# Fitting a nanobody to an HTH cro/C1-type domain-containing protein

This site on an HTH cro/C1-type domain-containing protein poses a mixed chemical problem. Exposed hydrophobic side chains lie among lysines and loop backbone, beside a strongly acidic C-terminal tail. A binder must cover the nonpolar surface without stranding the polar groups around it.

Target sequence: MSILKTKIHELRRERNMKQEELAKLVGVRRETIGHLENERYNPSLKLAMDIAKVFGKSVEEVFEFIDDEEE

Starting nanobody sequence: QVQLVESGGGSVQAGGSLRLSCAASGNTSSIYDVGWFRQGPGKEREGVASINTGDGSTYYTDSVKGRFTISQDNAKNTIYLQMNSLKPEDTAMYFCAGMARVRTSSGSERPRLYWGRGTQVTVSS

This is the structural model for those sequences.
């Protein structure tokens, strides 16, 4: 099981956006957004890009990818 | 450790074609998704196209659909972006990006995003 920390929950709540609303905007099931927020899903590059665009952020601002120091 | 190296950029007149290559080296079996981003003058970096390395499914941003094709050559660990019918608006630095599964020291598996250094594409009218 992969663990990916994200800021999706915080960013969504700042905008009074439901999980279902975000899911529709990026073309996935609501359950997929739930799994991302619970750190139980590795997104495709497309999904990561689409979510970041909804919030007007870079992919790296929305998703906490590991870096060279953590490998 | 994964390295991504882009090539194939250059200058071309509108209507022309270019083919970009992204050669991957290192722990390439960990990569599960690869794509192309671009950043034009005064603009934010945007996604262009991506491909799932397992099942081959592809995605394209609307502005390039029908003109650009992403493909993979698993024998060479290389992803291609064929760019046809180029427009001045396609002028940008093009970056290859890859998503990989990496095992941390704690034993959990986490995604890591790798970037290439970029290759310039310039389309003149």
């Amino acid at each position: 099981m992969s663990i990916l920390k994200t800021k999706i929950h915080e960013l969504r709540r700042e905008r009074n956006m439901k999980q279902e609303e975000l899911a529709k905007l990026v073309g996935v099931r609501r359950e997929t957004i739930g799994h991302l927020e619970n750190e139980r899903y590795n997104p495709s590059l497309k999904l990561a890009m689409d979510i970041a665009k909804v919030f007007g952020k870079s992919v790296e601002e929305v998703f906490e990818f590991i870096d060279d120091e953590e490998e | 450790q994964v390295q991504l190296v882009e090539s194939g950029g250059g200058s071309v007149q509108a209507g022309g074609s270019l083919r970009l290559s992204c050669a991957a080296s290192g722990n390439t079996s960990s990569i599960y998704d690869v794509g192309w981003f671009r950043q034009g003058p005064g603009k934010e970096r945007e996604g262009v196209a991506s491909i799932n390395t397992g099942d081959g499914s592809t995605y394209y941003t609307d502005s390039v659909k029908g003109r650009f094709t992403i493909s993979q050559d698993n024998a060479k660990n290389t992803i291609y972006l064929q760019m046809n019918s180029l427009k001045p608006e396609d002028t940008a630095m093009y970056f290859c990006a890859g998503m990989a599964r990496v095992r941390t020291s704690s034993g959990s598996e986490r995604p890591r995003l790798y970037w290439g250094r970029g290759t310039q594409v310039t389309v003149s009218s």

All structures and binding changes here are computational predictions, not experimental observations. Numbering runs sequentially along each chain, without an antibody scheme. Substitutions are always in the nanobody, and each variant is built on and compared with the incumbent, the best design so far.

## 1. M99L

With M99L in CDR3, the modelled interface improves, and this variant becomes the incumbent. Leucine packs against target L45 and F65, just as methionine does, but may fill the space with less flexibility to lose. Nearby, binder P111 gains a backbone hydrogen bond to target I66, while binder E109 loses its bonds to the target's N-terminal segment.

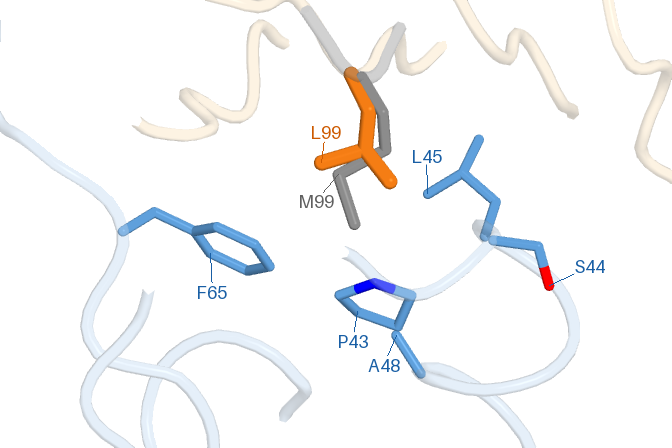
M99L beside target L45 and F65, with the old side chain gray, the new one orange and target residues blue. In every panel, a dashed line is a polar contact in that particular model; some don't hold up in repeat predictions, and the text doesn't count them.

## 2. Y59R

Y59R, in CDR2, underperforms in silico. Both side chains lie against target K46, but arginine puts a positive charge beside that lysine, which is plausibly less suitable than an aromatic face. Binder D33 also loses its hydrogen bond to the backbone of target L45.

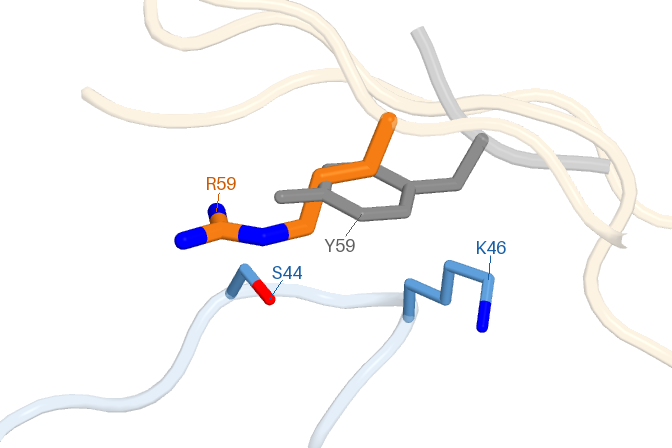
Y59R with target S44 and K46.

## 3. Y32I, E109D and L113F

Combining Y32I in CDR1 with E109D and L113F in CDR3 has a strongly negative predicted effect. In the incumbent, Y32 hydrogen-bonds to the backbone of target P43, E109 grazes target I3, and L113 packs against target E60 and F65. The variant cannot be placed reliably on the target, and no single substitution can be blamed.

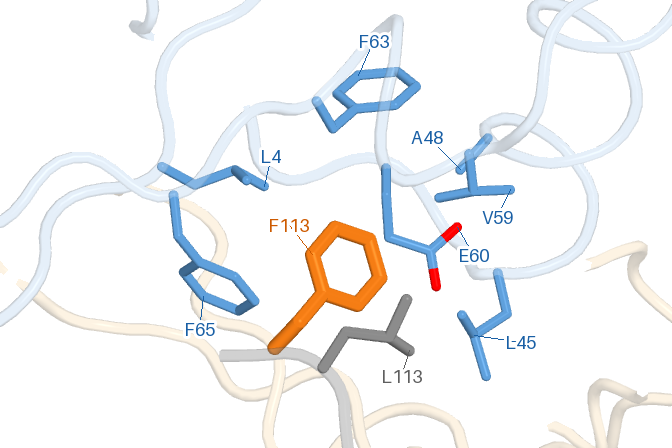
L113F among target L45, V59, E60 and F65.

## 4. S105R

S105R, in CDR3, is computed to be favorable and joins L99 in the incumbent. Serine only brushes target E70 and E71, whereas arginine hydrogen-bonds to the backbone of E69 and pairs its own backbone with that of E70. Binder Q1 also gains a bond to target E71. A long polar side chain may simply reach the tail better; no salt bridge appears.

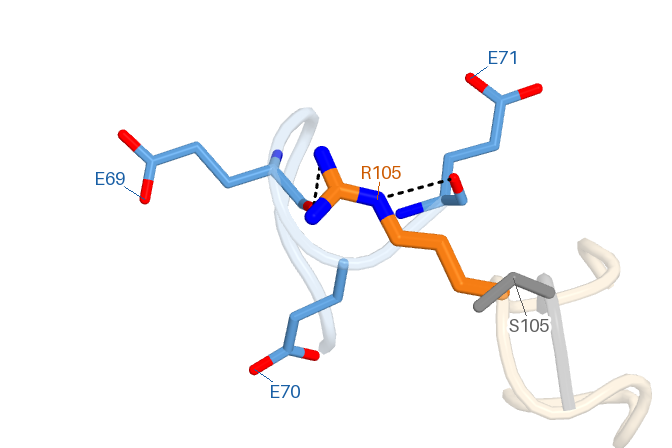
S105R beside target E69, E70 and E71.

## 5. E109S

The predicted effect of E109S, in CDR3, is negative. Glutamate makes only glancing contact with target I3, and serine does likewise with I3 and N42, which explains little. Binder R105 loses its bond to target E69, so the cost may be indirect.

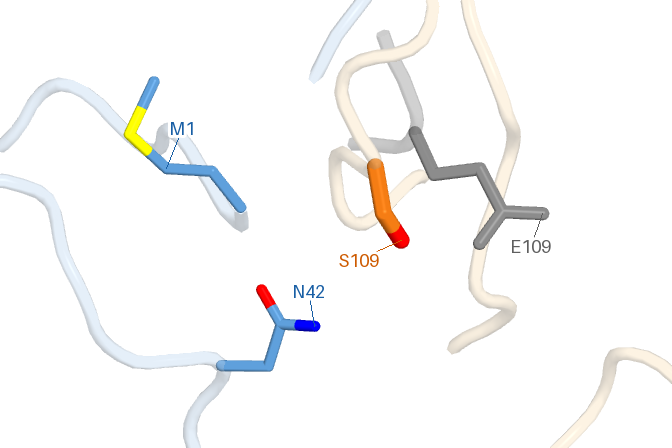
E109S near target M1 and N42.

## 6. P111Q

P111Q, in CDR3, makes the modelled interface deteriorate. Proline nests among target I3, L4, N42 and F65. Glutamine keeps the backbone bond to I66 and adds hydrogen bonds to S2, N42 and the L4 backbone, but stops packing against I3 and N42. The new bonds apparently do not repay the loss of a compact, rigid ring.

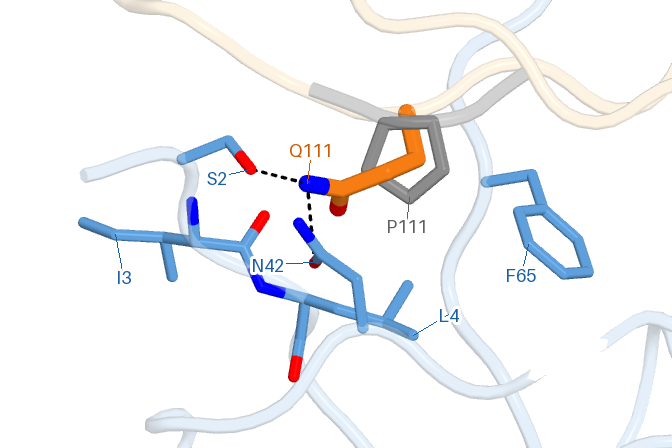
P111Q among target S2, I3, L4, N42 and F65.

## 7. R105P, P111L and R112K

The CDR3 combination R105P, P111L and R112K underperforms badly in silico. The nanobody shifts on the target. Position 105 leaves the tail, position 111 loses its backbone bond to target I66, and K112 lacks the salt bridge that arginine makes with target D68. These simultaneous losses cannot be ranked.

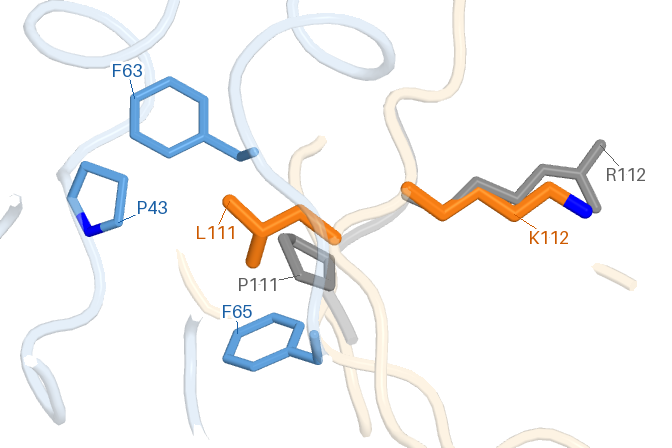
P111L and R112K near target P43, F63 and F65, with the old binder laid onto the new pose.

## 8. Y59L

Y59L is computed to be highly unfavorable. Leucine still packs against target K46, but binder R105 loses its bond to target E69, and binder P111 loses contact with target I3. Since arginine also does worse here, the lysine may prefer tyrosine's broad aromatic face, although local contacts do not explain the size of the loss.

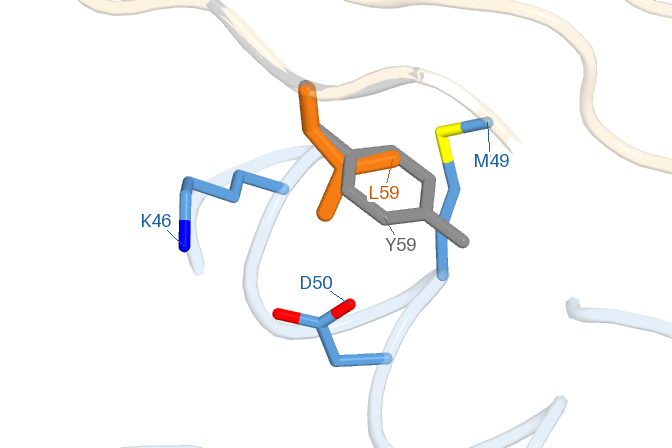
Y59L near target K46, M49 and D50, with the old binder laid onto the new pose.

## 9. R105N

With R105N, the predicted effect is negative. Both hydrogen bonds to target E69 and E70 disappear, leaving no lasting contact. Asparagine is polar but, like the original serine, may be too short.

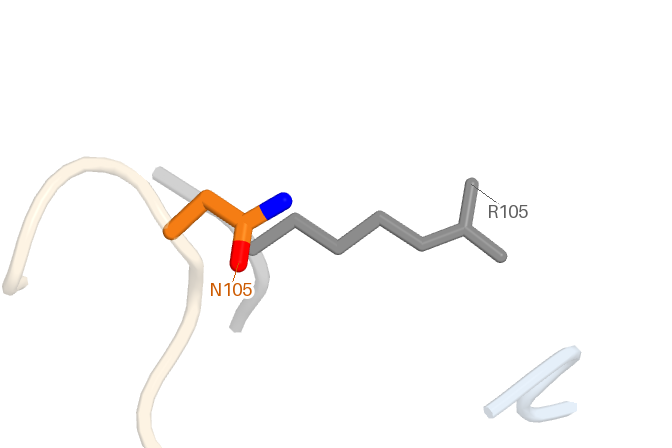
R105N, with the old binder laid onto the new pose and no target residue close enough to draw.

## 10. R103K

R103K, in CDR3, leaves the modelled interface essentially unchanged, and the incumbent keeps arginine. Either residue merely skims target E71, consistent with a peripheral position that tolerates a conservative exchange.

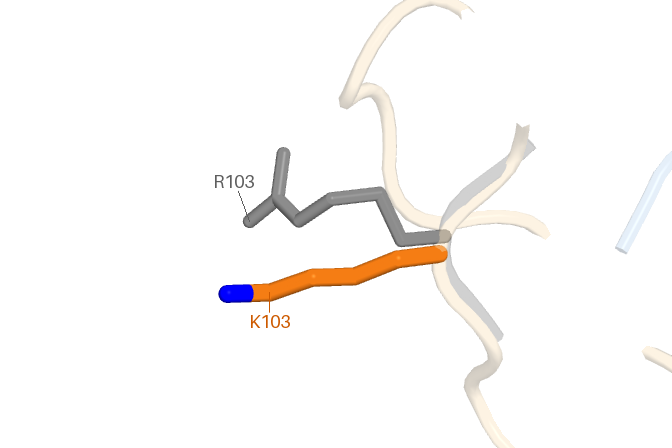
R103K, with no target residue close enough to draw.

## 11. R112G

The modelled interface deteriorates sharply with R112G in CDR3. Arginine packs against target I66 and D68 and forms a salt bridge with D68; glycine hardly reaches F65. Binder R110 and P111 also lose interactions with target I3. Removing the side chain probably both sacrifices an anchor and loosens the loop.

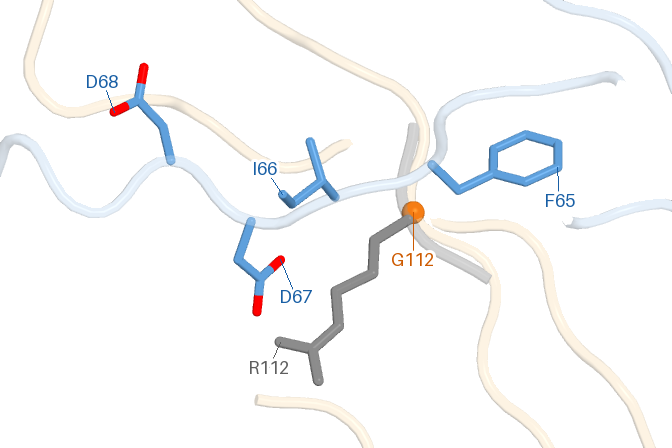
R112G beside target F65, I66, D67 and D68.

## 12. G35Y, Y59D and L113F

Together, G35Y in CDR1, Y59D in CDR2 and L113F in CDR3 are computed to be very unfavorable. No dependable pose emerges. The substitutions add bulk near target L45 and F65 and remove the ring against target K46. L113F also occurs in variant 3, but is never tested alone, so its role remains uncertain.

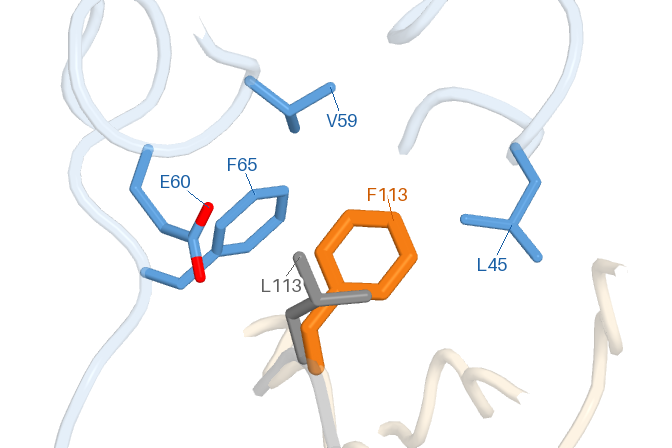
L113F near target L45, V59, E60 and F65, with the variant laid onto the earlier design's pose.

## 13. P111Y

P111Y underperforms by a wide margin in silico. Tyrosine extends to target P43 and F63 and hydrogen-bonds to the Y41 backbone, but gives up proline's contact with I3 and its backbone bond to I66. The larger ring may push the loop out of register with the target's chain.

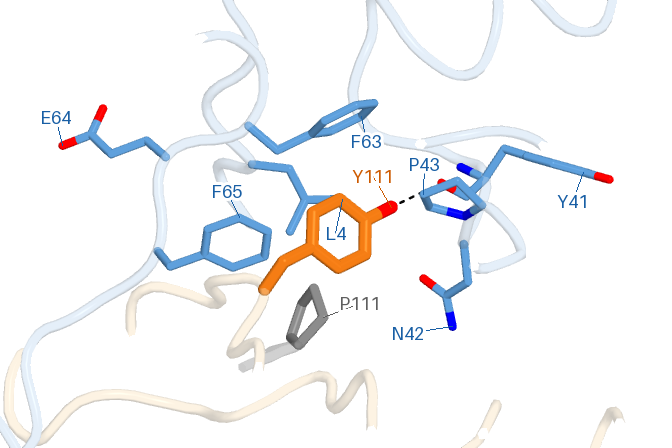
P111Y among target L4, Y41, N42, P43, F63 and F65.

## 14. L99I

L99I has a negative predicted effect. Isoleucine retains contact with target L45 but loses F65, which both leucine and methionine reach. Branching closer to the backbone seems to prevent it from spanning the pair.

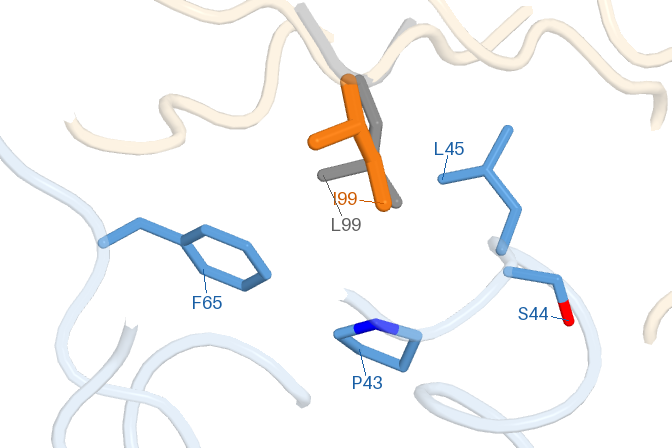
L99I beside target L45 and F65.

## 15. R105F

For R105F, the predicted effect is markedly negative. Phenylalanine loses the bonds to target E69 and E70 and finds no steady partner, while binder Q1 releases target E71. A nonpolar ring probably has little to offer such a hydrated, acidic segment.

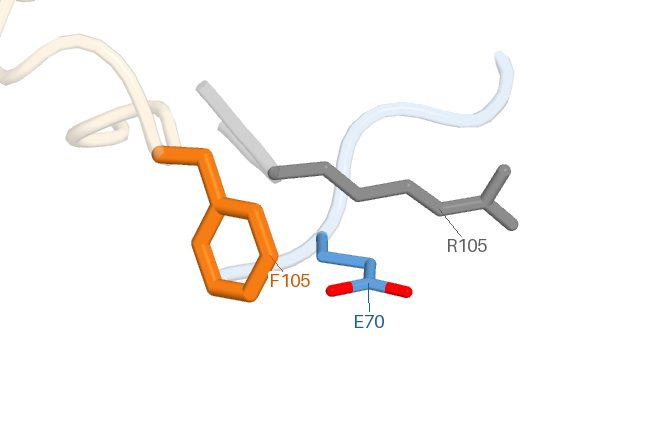
R105F near target E70, with the old binder laid onto the new pose.

## 16. Y32K, V34M and T53V

The variant carrying Y32K and V34M in CDR1 and T53V in CDR2 outperforms the incumbent in silico and replaces it. Direct contacts do not explain the gain: K32 drops tyrosine's bond to target P43, position 34 still just grazes target L45, and position 53 has no steady contact either way.

Elsewhere, binder R101 and the backbone of binder E109 gain hydrogen bonds to target N42, while binder R105 loses its bond to target E69. A rearrangement around N42 may be responsible, but the credit belongs to the three substitutions jointly.

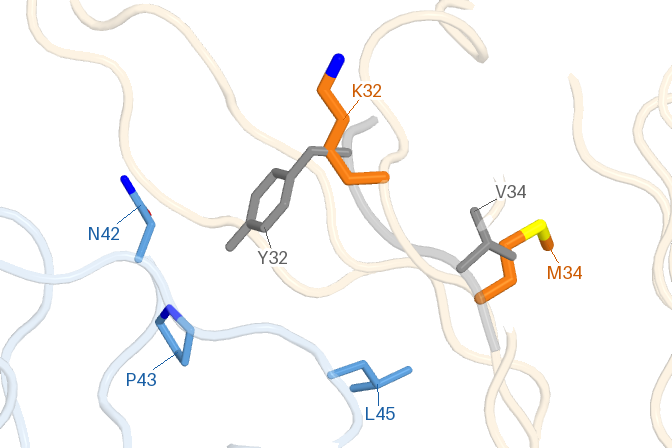
Y32K and V34M near target N42, P43 and L45.

## 17. P111L

On its own, P111L is computed to be unfavorable. Leucine preserves the backbone bond to target I66 but loses proline's packing against I3 and L4, and binder R101 releases target N42. New bonds from binder K32 and E109 apparently fail to compensate. Again, proline's shape seems to fit best.

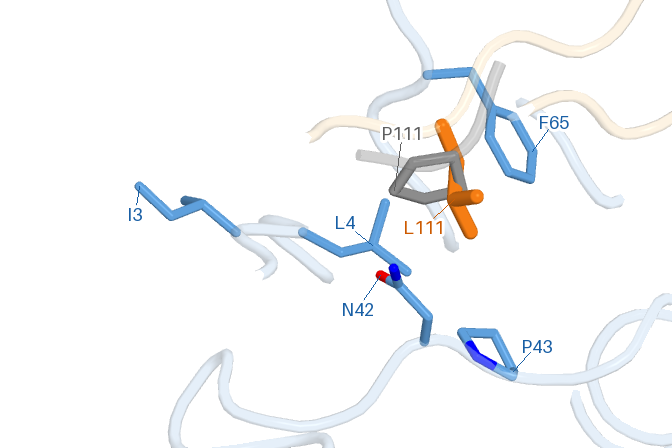
P111L among target I3, L4, N42, P43 and F65.

## 18. R105E

R105E performs about as well as the incumbent in silico, and arginine stays. In this background, arginine simply rests against target E71, and glutamate touches it only lightly. The tolerated charge reversal suggests that positive charge is not essential here, at least once the bond to target E69 is gone.

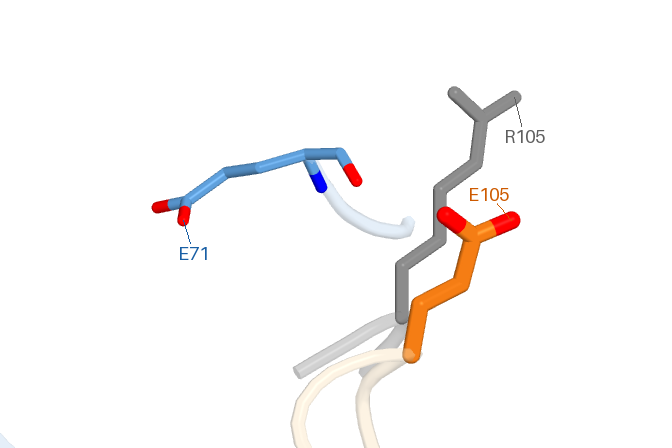
R105E beside target E71.

## The resulting design

The best design is variant 16, which carries Y32K, V34M, T53V, M99L and S105R. It far outperforms the starting nanobody in silico, and its interface is modelled with confidence.

Final nanobody sequence: QVQLVESGGGSVQAGGSLRLSCAASGNTSSIKDMGWFRQGPGKEREGVASINVGDGSTYYTDSVKGRFTISQDNAKNTIYLQMNSLKPEDTAMYFCAGLARVRTRSGSERPRLYWGRGTQVTVSS

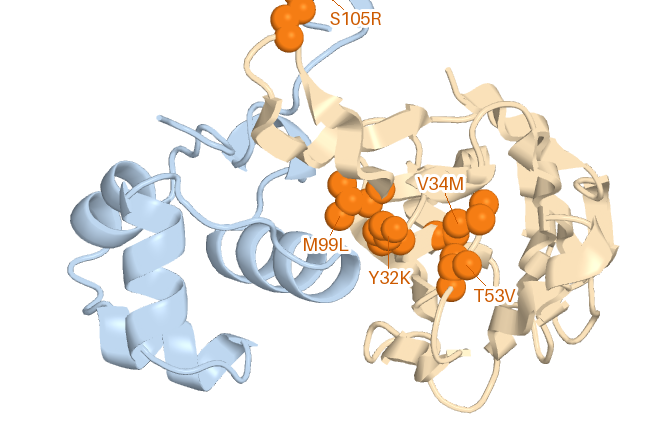
The final complex, with the target pale blue, the binder pale orange and side chains that differ from the start as orange spheres.

## What this target wants from a binder

The predictions favor a closely fitted hydrophobic center. Leucine at binder position 99 spans target L45 and F65, with binder F37 and L113 packing alongside. Proline at 111 fits among target I3, L4, N42 and F65 while its backbone bonds to I66.

Around that center, they favor tyrosine at binder position 59 against target K46, and arginine at 112 along target I66 and the start of the acidic tail. Position 105 appears to suit a long polar side chain, with its charge mattering little in the final background. Glutamate is preferred to serine at 109, and K32, M34 and V53 are supported only as a set.

The predictions argue against β-branching at 99, larger residues at 111, arginine or leucine at 59, glycine at 112, and short or aromatic residues at 105. Extra hydrogen bonds are not enough to improve the modelled interface when they come at the expense of a close fit.